# Reading the interface of a nanobody designed against Spx

The target is regulatory protein Spx from Limosilactobacillus: MVNLFFHTNDPSKRKAVQWLTQHGITVSQRNIEKEPLTTPEILDLLALSTDGTDDLISKRSHDTKALQMDARNLTINQLAQAIEKSPHILRNPIIFNDHKMVTGFDQEKMGVFISKHQRRLELNRLLANLKKGTPQVQTELI

The starting nanobody is: QVQLVESGGGLVQVGGSLRLSCVVSGSDSDLIFMGWYRQAPGKRREMVADIGLRDRTYYAGSVKGRFTISRDNAKKTSYLQMNNVKPEDTGVYYCRLRPSRSYWGQGTQVTVSS

Predicted starting complex, target first:
Amino acid sequence: MVNLFFHTNDPSKRKAVQWLTQHGITVSQRNIEKEPLTTPEILDLLALSTDGTDDLISKRSHDTKALQMDARNLTINQLAQAIEKSPHILRNPIIFNDHKMVTGFDQEKMGVFISKHQRRLELNRLLANLKKGTPQVQTELI
Amino acid sequence: QVQLVESGGGLVQVGGSLRLSCVVSGSDSDLIFMGWYRQAPGKRREMVADIGLRDRTYYAGSVKGRFTISRDNAKKTSYLQMNNVKPEDTGVYYCRLRPSRSYWGQGTQVTVSS
Repeated sequence: MVNLFFHTNDPSKRKAVQWLTQHGITVSQRNIEKEPLTTPEILDLLALSTDGTDDLISKRSHDTKALQMDARNLTINQLAQAIEKSPHILRNPIIFNDHKMVTGFDQEKMGVFISKHQRRLELNRLLANLKKGTPQVQTELI
Repeated sequence: QVQLVESGGGLVQVGGSLRLSCVVSGSDSDLIFMGWYRQAPGKRREMVADIGLRDRTYYAGSVKGRFTISRDNAKKTSYLQMNNVKPEDTGVYYCRLRPSRSYWGQGTQVTVSS
């Protein structure tokens, strides 16, 4: 199962849900406009981001531009307060489990949520298809 | 499907200790955001303690240093250790699980008497 937080039901959010469902991954969805983030939750999401606050923060939103500051110049508490007031500072959607996060929809990055069993099934399908066409790719997939 | 059952409430003397438990059943594998909330008579429900990703903890200022939240993922259980209790700690205590939406337990009454 993965968690999906969203502030806007935009095409990226809908594509992410569709991709997860098509891959047999149970998705737990939360509309953070209706069920607002708490400060502890925001701090946890910021800590989960592997590239710091820039991966979680929308650089193009009006609300982010209104901050007039690079996110790295804010204290964590100041950033969390800004996000509480305006969830649209966040990228949409935010897809995560306890260890991994993808923001927005990026089909190549979404593979991090596929289980070991699913990865083995996909690898076996790829190897079967390449065996019919191009057998040399096997050594790079293992 | 998802059910939360609190236990361990009751009567406790001022300055005493009490341990609350919340058992989660019918859940998926990820108990990421768990919390304890309380509601005193005539007041709104308020956050007491949260435990989140990688066991990060957060406390309301009124309980910090006195209460401790913990989690046992193998038992799918959250604990709230209440030490040095005060009369203002009286209320119904609720366990919350909130990845997608809030799942709440039925609540357990804690009454602090002098």

The site spans a helical stretch of Spx (Pro40 to Leu48), strand residues including Phe5, Arg30 and Phe96, and loop residues such as Glu35. The nanobody's Phe33, in CDR1, rests against target Phe5, Glu41, Asp44 and Phe96. CDR2 lies along the helix, while CDR3 meets Ser28, Arg30, Glu35 and Glu41. Numbering is sequential along each chain, not by an antibody scheme.

Every structure and binding change here comes from a computational model, not from measurement. Each step is compared with the current lead, initially the starting nanobody.

## Step 1: Asp28Glu, Asp30Gln, Leu53Tyr, Arg96Pro

Predicted affinity falls sharply with these substitutions, and no reliable pose emerges. The CDR1 aspartates only graze Spx, but Leu53 sits against target Asp44 and Leu48, and Arg96 pairs with target Glu35. Tyrosine may crowd the helix, and proline cannot form a salt bridge.

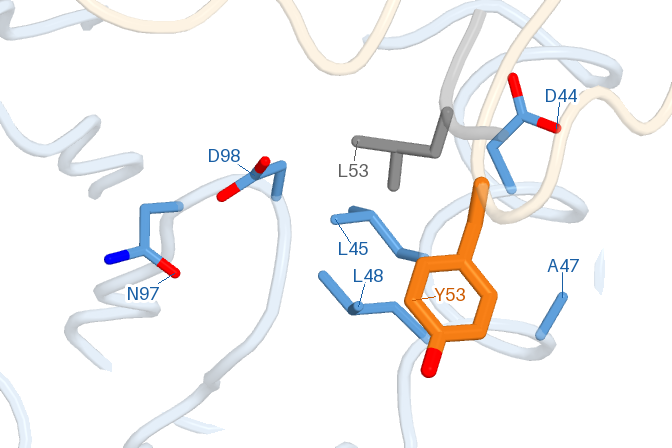
Leu53Tyr near Asp44 and Leu48, with the old side chain gray, the new one orange and target residues blue. Dashes in these pictures mark polar contacts in a single prediction; the text goes by what most predictions agree on, which may be fewer bonds.

## Step 2: Asp30Glu, Gly52Glu, Arg96Lys

This variant underperforms badly in silico, with no dependable placement. Glutamate at CDR2 position 52 would add bulk and negative charge beside target Asp44. Lysine keeps Arg96's charge but might not reproduce its pairing with Glu35.

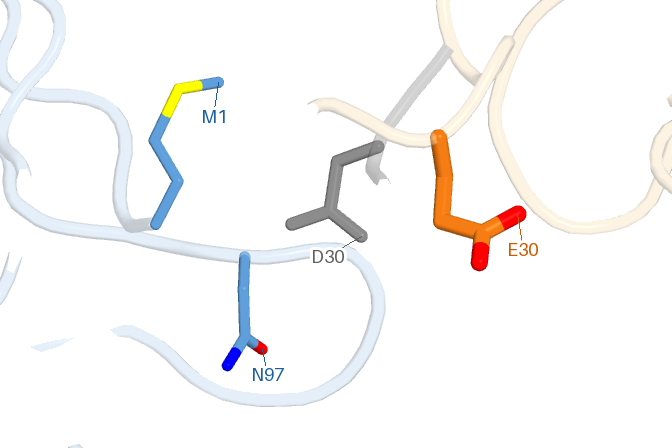
Asp30Glu, overlaid on the earlier pose, near target Met1 and Asn97.

## Step 3: Arg54Ser, Tyr58Phe, Ser100Val

The result is a far poorer predicted binder whose pose is uncertain. The substitutions remove a positive charge near target Asp98, a hydroxyl from the ring contacting Pro40, and a small polar side chain against Ser28. Their effects cannot be separated.

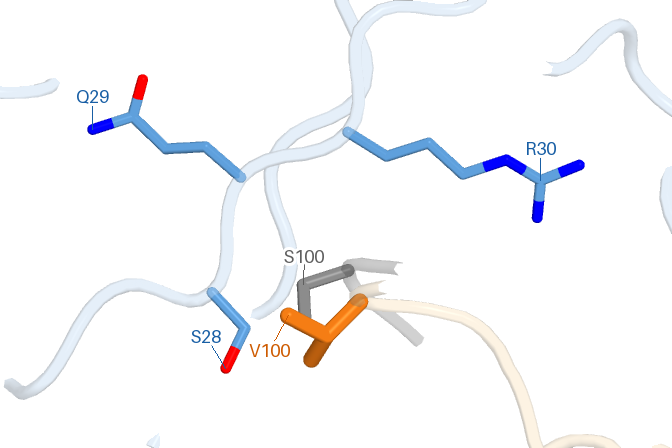
Ser100Val beside target Ser28, Gln29 and Arg30.

## Step 4: Ser100Tyr

Ser100Tyr alone is predicted to be severely damaging, leaving no trustworthy pose. In CDR3, serine nestles against target Ser28 and makes a backbone hydrogen bond to it. An aromatic ring may not fit this strand edge.

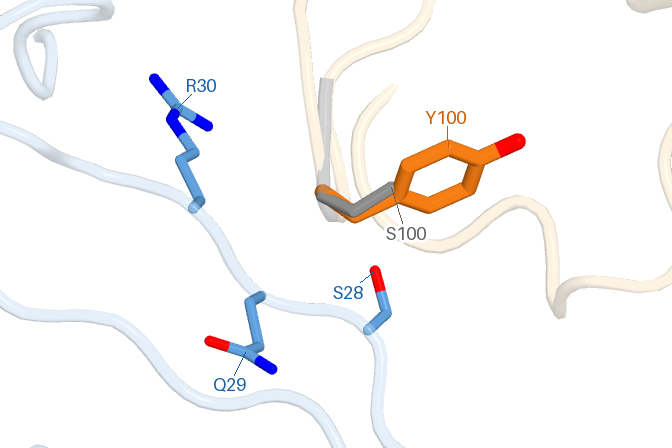
Ser100Tyr beside target Ser28, Gln29 and Arg30.

## Step 5: Ser102Lys

With Ser102Lys, predicted affinity falls steeply and the binding mode becomes unclear. Serine hydrogen-bonds to target Glu35. Lysine offers a complementary charge, but may be too long to replace that short-range contact.

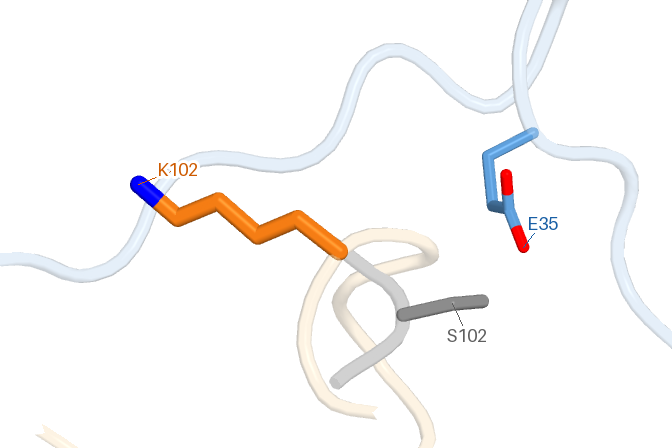
Ser102Lys, overlaid on the earlier pose, near target Glu35.

## Step 6: Ser100Glu

Ser100Glu outperforms the starting design in silico and becomes the current lead. Glutamate gives up the Ser28 hydrogen bond and only brushes Spx, yet other contacts develop. Binder Pro99 forms a backbone hydrogen bond to target Arg30, Arg98 settles against Glu35, and Arg54 against Asp98. Negative charge near Arg30 may help position CDR3, although no salt bridge to it appears.

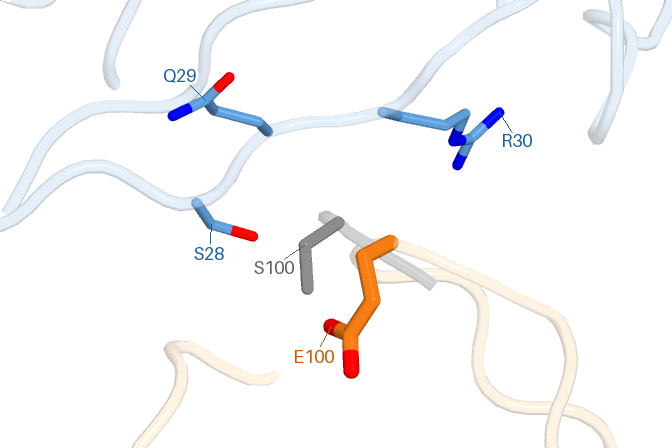
Ser100Glu beside target Ser28, Gln29 and Arg30.

## Step 7: Met34Val, Arg98Asn, Pro99Ala

These substitutions are predicted to be advantageous together, and all carry forward. Asn98 hydrogen-bonds to target Glu41, replacing arginine's salt bridges to Glu35 and Glu41. Binder Arg96 also loses its Glu35 pairing, though Arg101 moves against that residue. Ala99 contacts Spx only lightly, and position 34 has no lasting contact either way.

The contacts do not explain the gain. Relief of repulsion between binder Arg98 and target Arg30, or a more flexible loop, might contribute.

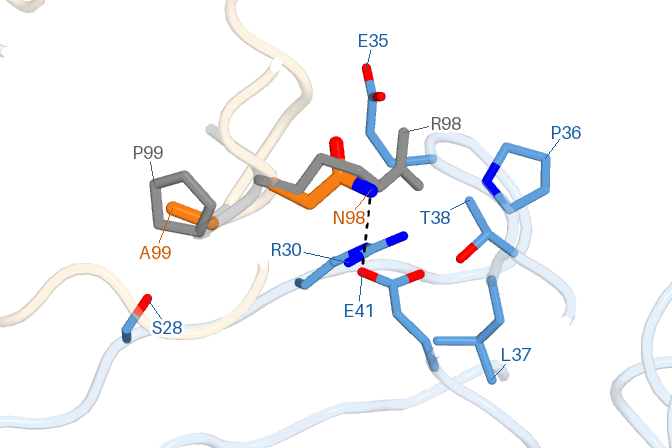
Arg98Asn and Pro99Ala near target Arg30, Glu35 and Glu41.

## Step 8: Ser29Phe, Asp30Ser, Leu31Phe, Asn98Arg

Predicted affinity rises, making this variant the current lead. Arg98 again bridges target Glu35 and Glu41, hydrogen-bonds to the Pro36 backbone and lies against Thr38, despite the nearby positive charge of Arg30. Binder Arg96 regains Glu35, while Arg54 loses a salt bridge to target Asp51.

In CDR1, Ser30 hydrogen-bonds to target Asn3 and Asp28 gains contact with Thr26. The new phenylalanines make little or no contact. The richer polar network plausibly helps, but no substitution can be credited alone.

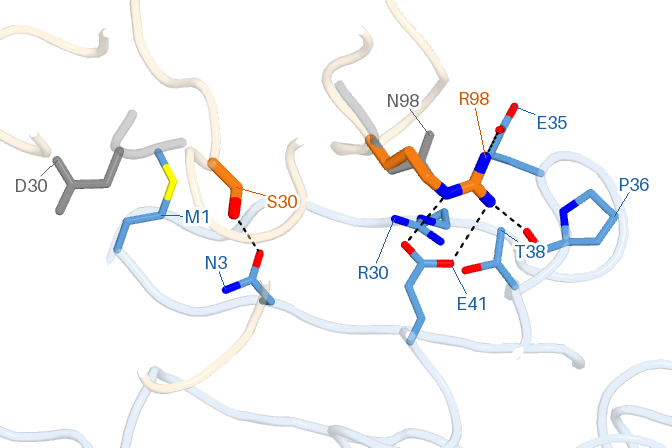
Asn98Arg and Asp30Ser with target Asn3, Arg30, Glu35 and Glu41.

## Step 9: Asp28Asn, Ala99Tyr, Ser102Glu

This combination is a poorer predicted binder than the current lead. Asn28 loosens from target Thr26, and Tyr99 lacks the backbone hydrogen bond that Ala99 now makes to Arg30. Glu102 loses Glu35, plausibly through charge repulsion. Binder Arg96's salt bridge disappears too.

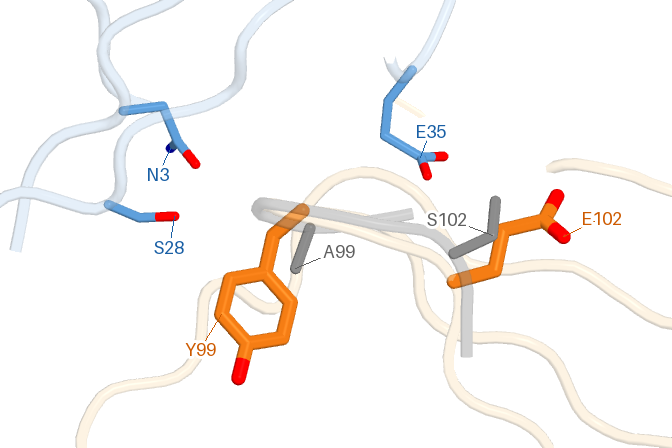
Ala99Tyr and Ser102Glu with target Asn3, Ser28 and Glu35.

## Step 10: Gly52Asp, Arg56His, Arg101Tyr

Together these are predicted to be highly damaging, and no convincing complex forms. Mostly neutral histidine is a weak replacement for Arg56's salt bridge to target Asp44, and Asp52 adds an acid nearby. Tyr101 removes positive charge near Glu35. All could reduce the electrostatic match.

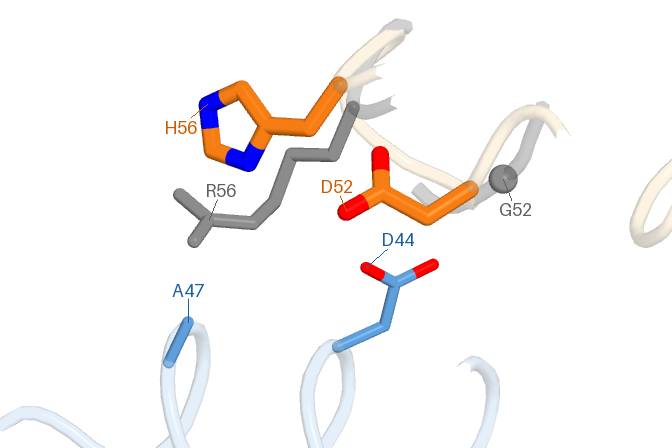
Arg56His and Gly52Asp, overlaid on the earlier pose, near target Asp44 and Ala47.

## Step 11: Ile32Pro

Ile32Pro underperforms in silico. Isoleucine merely skims target Asn3 and Phe96, but with proline, binder Asp28 loses Thr26 and Ser30 loses its hydrogen bond to Asn3. Proline's constrained backbone probably reshapes CDR1.

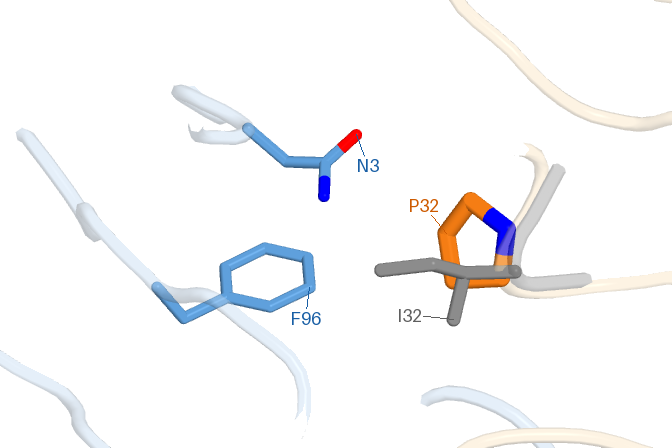
Ile32Pro near target Asn3 and Phe96.

## Step 12: Phe33Asn, Leu53Tyr, Ser102Tyr

Predicted affinity falls drastically, and the pose is unresolved. Asparagine cannot match Phe33's nonpolar surface against target Phe5 and Phe96. Tyrosines may crowd both Leu53's niche, lined by Leu45, Leu48 and Phe96, and Ser102's approach to Glu35.

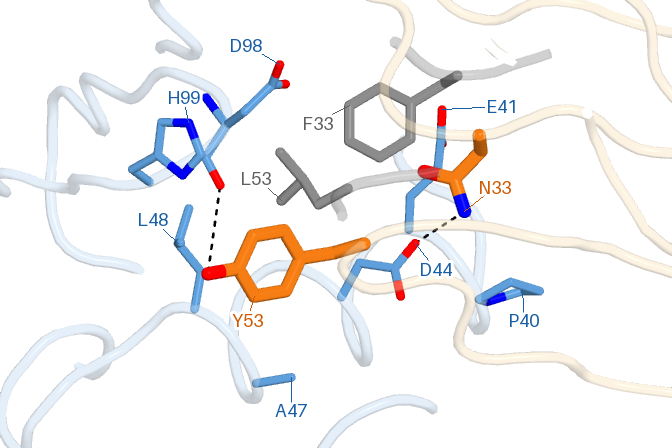
Leu53Tyr and Phe33Asn near target Glu41, Asp44 and Leu48.

## Step 13: Ser30Phe, Ile32Leu, Phe33Tyr, Tyr58Leu

The variant is a much poorer predicted binder, though it keeps a defined pose. Tyr33 hydrogen-bonds to target Asp44 but leaves Phe5 and Phe96, suggesting that its hydroxyl draws the ring off the hydrophobic patch. Phe30 trades the Asn3 hydrogen bond for packing around the target's N-terminus. Leu32 touches Phe96 and Leu58 retains Pro40, but these contacts do not compensate.

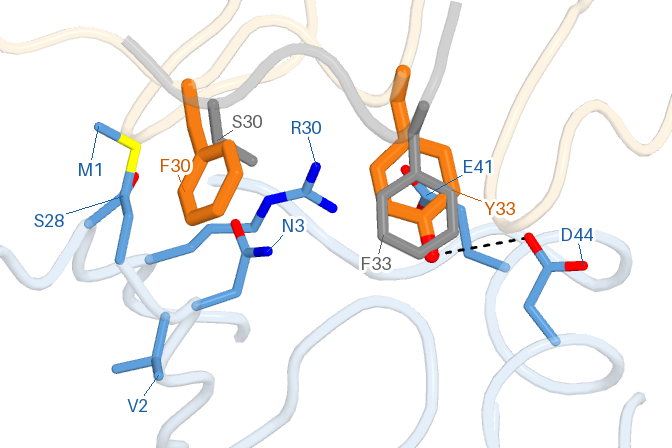
Phe33Tyr and Ser30Phe with target Met1, Asn3, Glu41 and Asp44.

## Step 14: Asp50Ser, Leu53Pro, Tyr58Asp, Arg98Lys

This set underperforms heavily in silico and yields no credible pose. Binder Asp50 and Tyr58 both rest on target Pro40, and their smaller replacements would cover less of it. Proline could disrupt Leu53's backbone hydrogen bond to Asp44, while lysine offers fewer hydrogen-bonding options than Arg98.

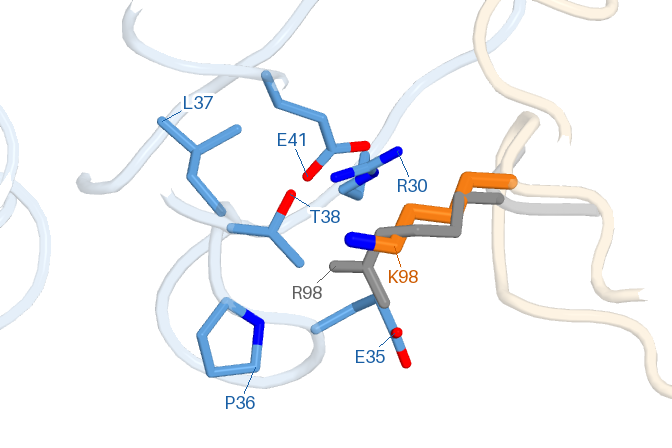
Arg98Lys, overlaid on the earlier pose, near target Arg30, Glu35 and Glu41.

## Step 15: Phe33Val, Asp50Asn, Gly52Ala

These substitutions are predicted to be very damaging, with no settled binding mode. Valine is hydrophobic but probably too short to reach target Phe5 and Phe96. Asn50 removes a charge beside Pro40, and even Ala52's methyl group might crowd Asp44.

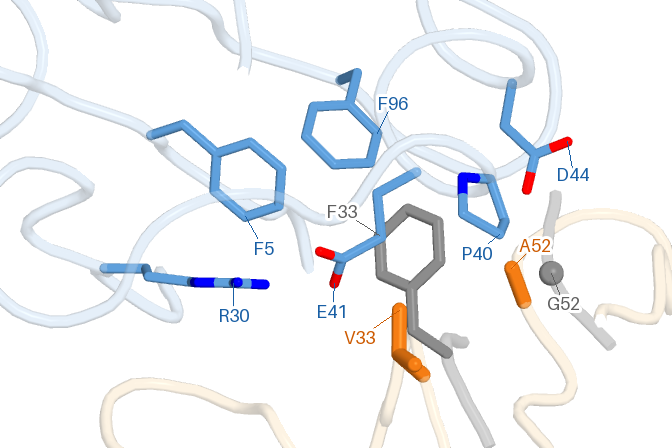
Phe33Val and Gly52Ala near target Phe5, Asp44 and Phe96.

## Step 16: Ser30Asp, Ala99Pro, Glu100Ser

Restoring these starting residues makes predicted affinity fall markedly. Asp30 still hydrogen-bonds to target Asn3, and Ser100 touches Spx as lightly as glutamate does. However, Pro99 loses the backbone hydrogen bond to Arg30, and binder Asp28 leaves Thr26. These modest shifts only partly explain so large a drop.

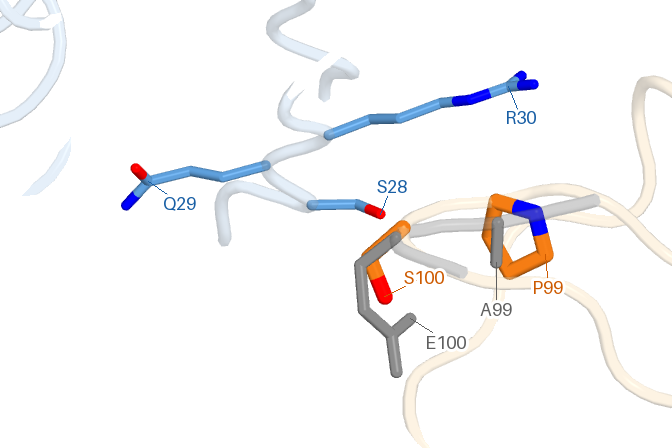
Glu100Ser and Ala99Pro beside target Ser28, Gln29 and Arg30.

## Step 17: Leu53Gly, Arg54Tyr, Tyr58Trp, Glu100Lys

Here the nanobody is a far poorer predicted binder and cannot be placed reliably. Glycine would empty Leu53's hydrophobic niche, Tyr54 removes positive charge beside target Asp98, and Trp58 adds bulk at Pro40. Lys100 may also repel target Arg30.

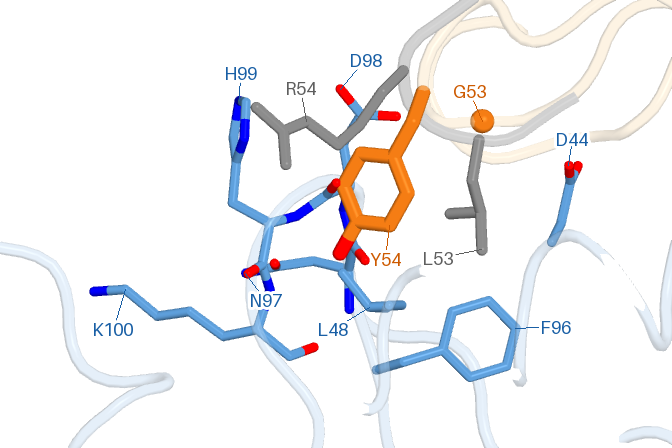
Leu53Gly and Arg54Tyr, overlaid on the earlier pose, near target Leu48, Phe96 and Asp98.

## Step 18: Val34Met, Glu100Thr, Arg101Thr, Ser102Pro

This variant underperforms substantially in silico. Thr100 gains a hydrogen bond to the target's Gln29 backbone, while Met34 and Thr101 make no persistent contact. Pro102 touches Glu35 without hydrogen-bonding, and binder Arg96 and Arg98 both lose their salt bridges to it. The collapse of this network is a likely cause.

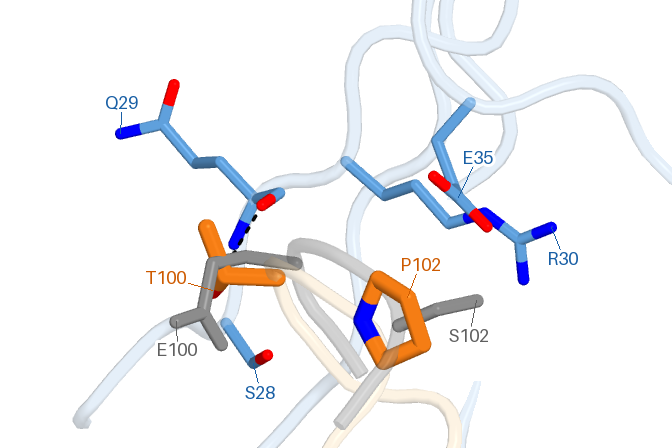
Glu100Thr and Ser102Pro with target Gln29, Arg30 and Glu35.

## The final design

The best design comes from step 8. It carries Ser29Phe, Asp30Ser, Leu31Phe, Met34Val, Pro99Ala and Ser100Glu, and is a far better predicted binder than the start, with a confidently modelled interface.

Its sequence is: QVQLVESGGGLVQVGGSLRLSCVVSGSDFSFIFVGWYRQAPGKRREMVADIGLRDRTYYAGSVKGRFTISRDNAKKTSYLQMNNVKPEDTGVYYCRLRAERSYWGQGTQVTVSS

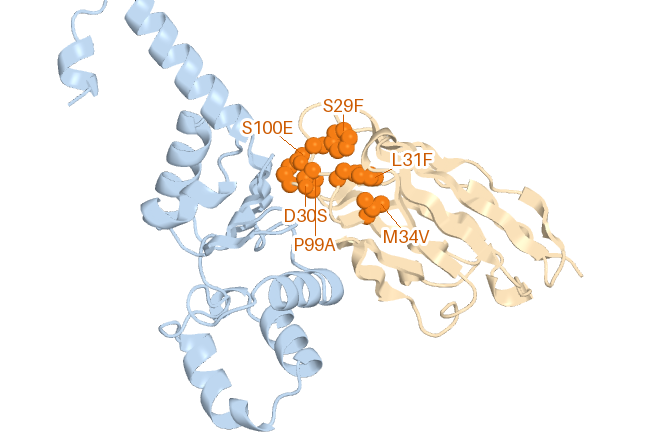
The final complex, with Spx pale blue, the nanobody pale orange and side chains that differ from the start as orange spheres.

## What Spx wants from a binder

The predictions favor a hydrophobic center: binder Phe33 against target Phe5 and Phe96, Leu53 against Leu45 and Leu48, and Tyr58 on Pro40. Around it, they favor partners for the target's acids: Arg56 for Asp44, Arg96 and a small Ser102 for Glu35, and Arg98 spanning Glu35 and Glu41, although Asn98 also appears in an improved design.

Along the target's strands, the preferred combination is Ser30 hydrogen-bonding to Asn3, a compact Ala99 whose backbone meets Arg30, and an acidic Glu100 nearby.

Single substitutions argue against proline at binder position 32, tyrosine at 100 and lysine at 102. Combined substitutions suggest, less firmly, avoiding replacements for Phe33 or Leu53, any side chain at Gly52, and changes that strip Glu35 of its partners.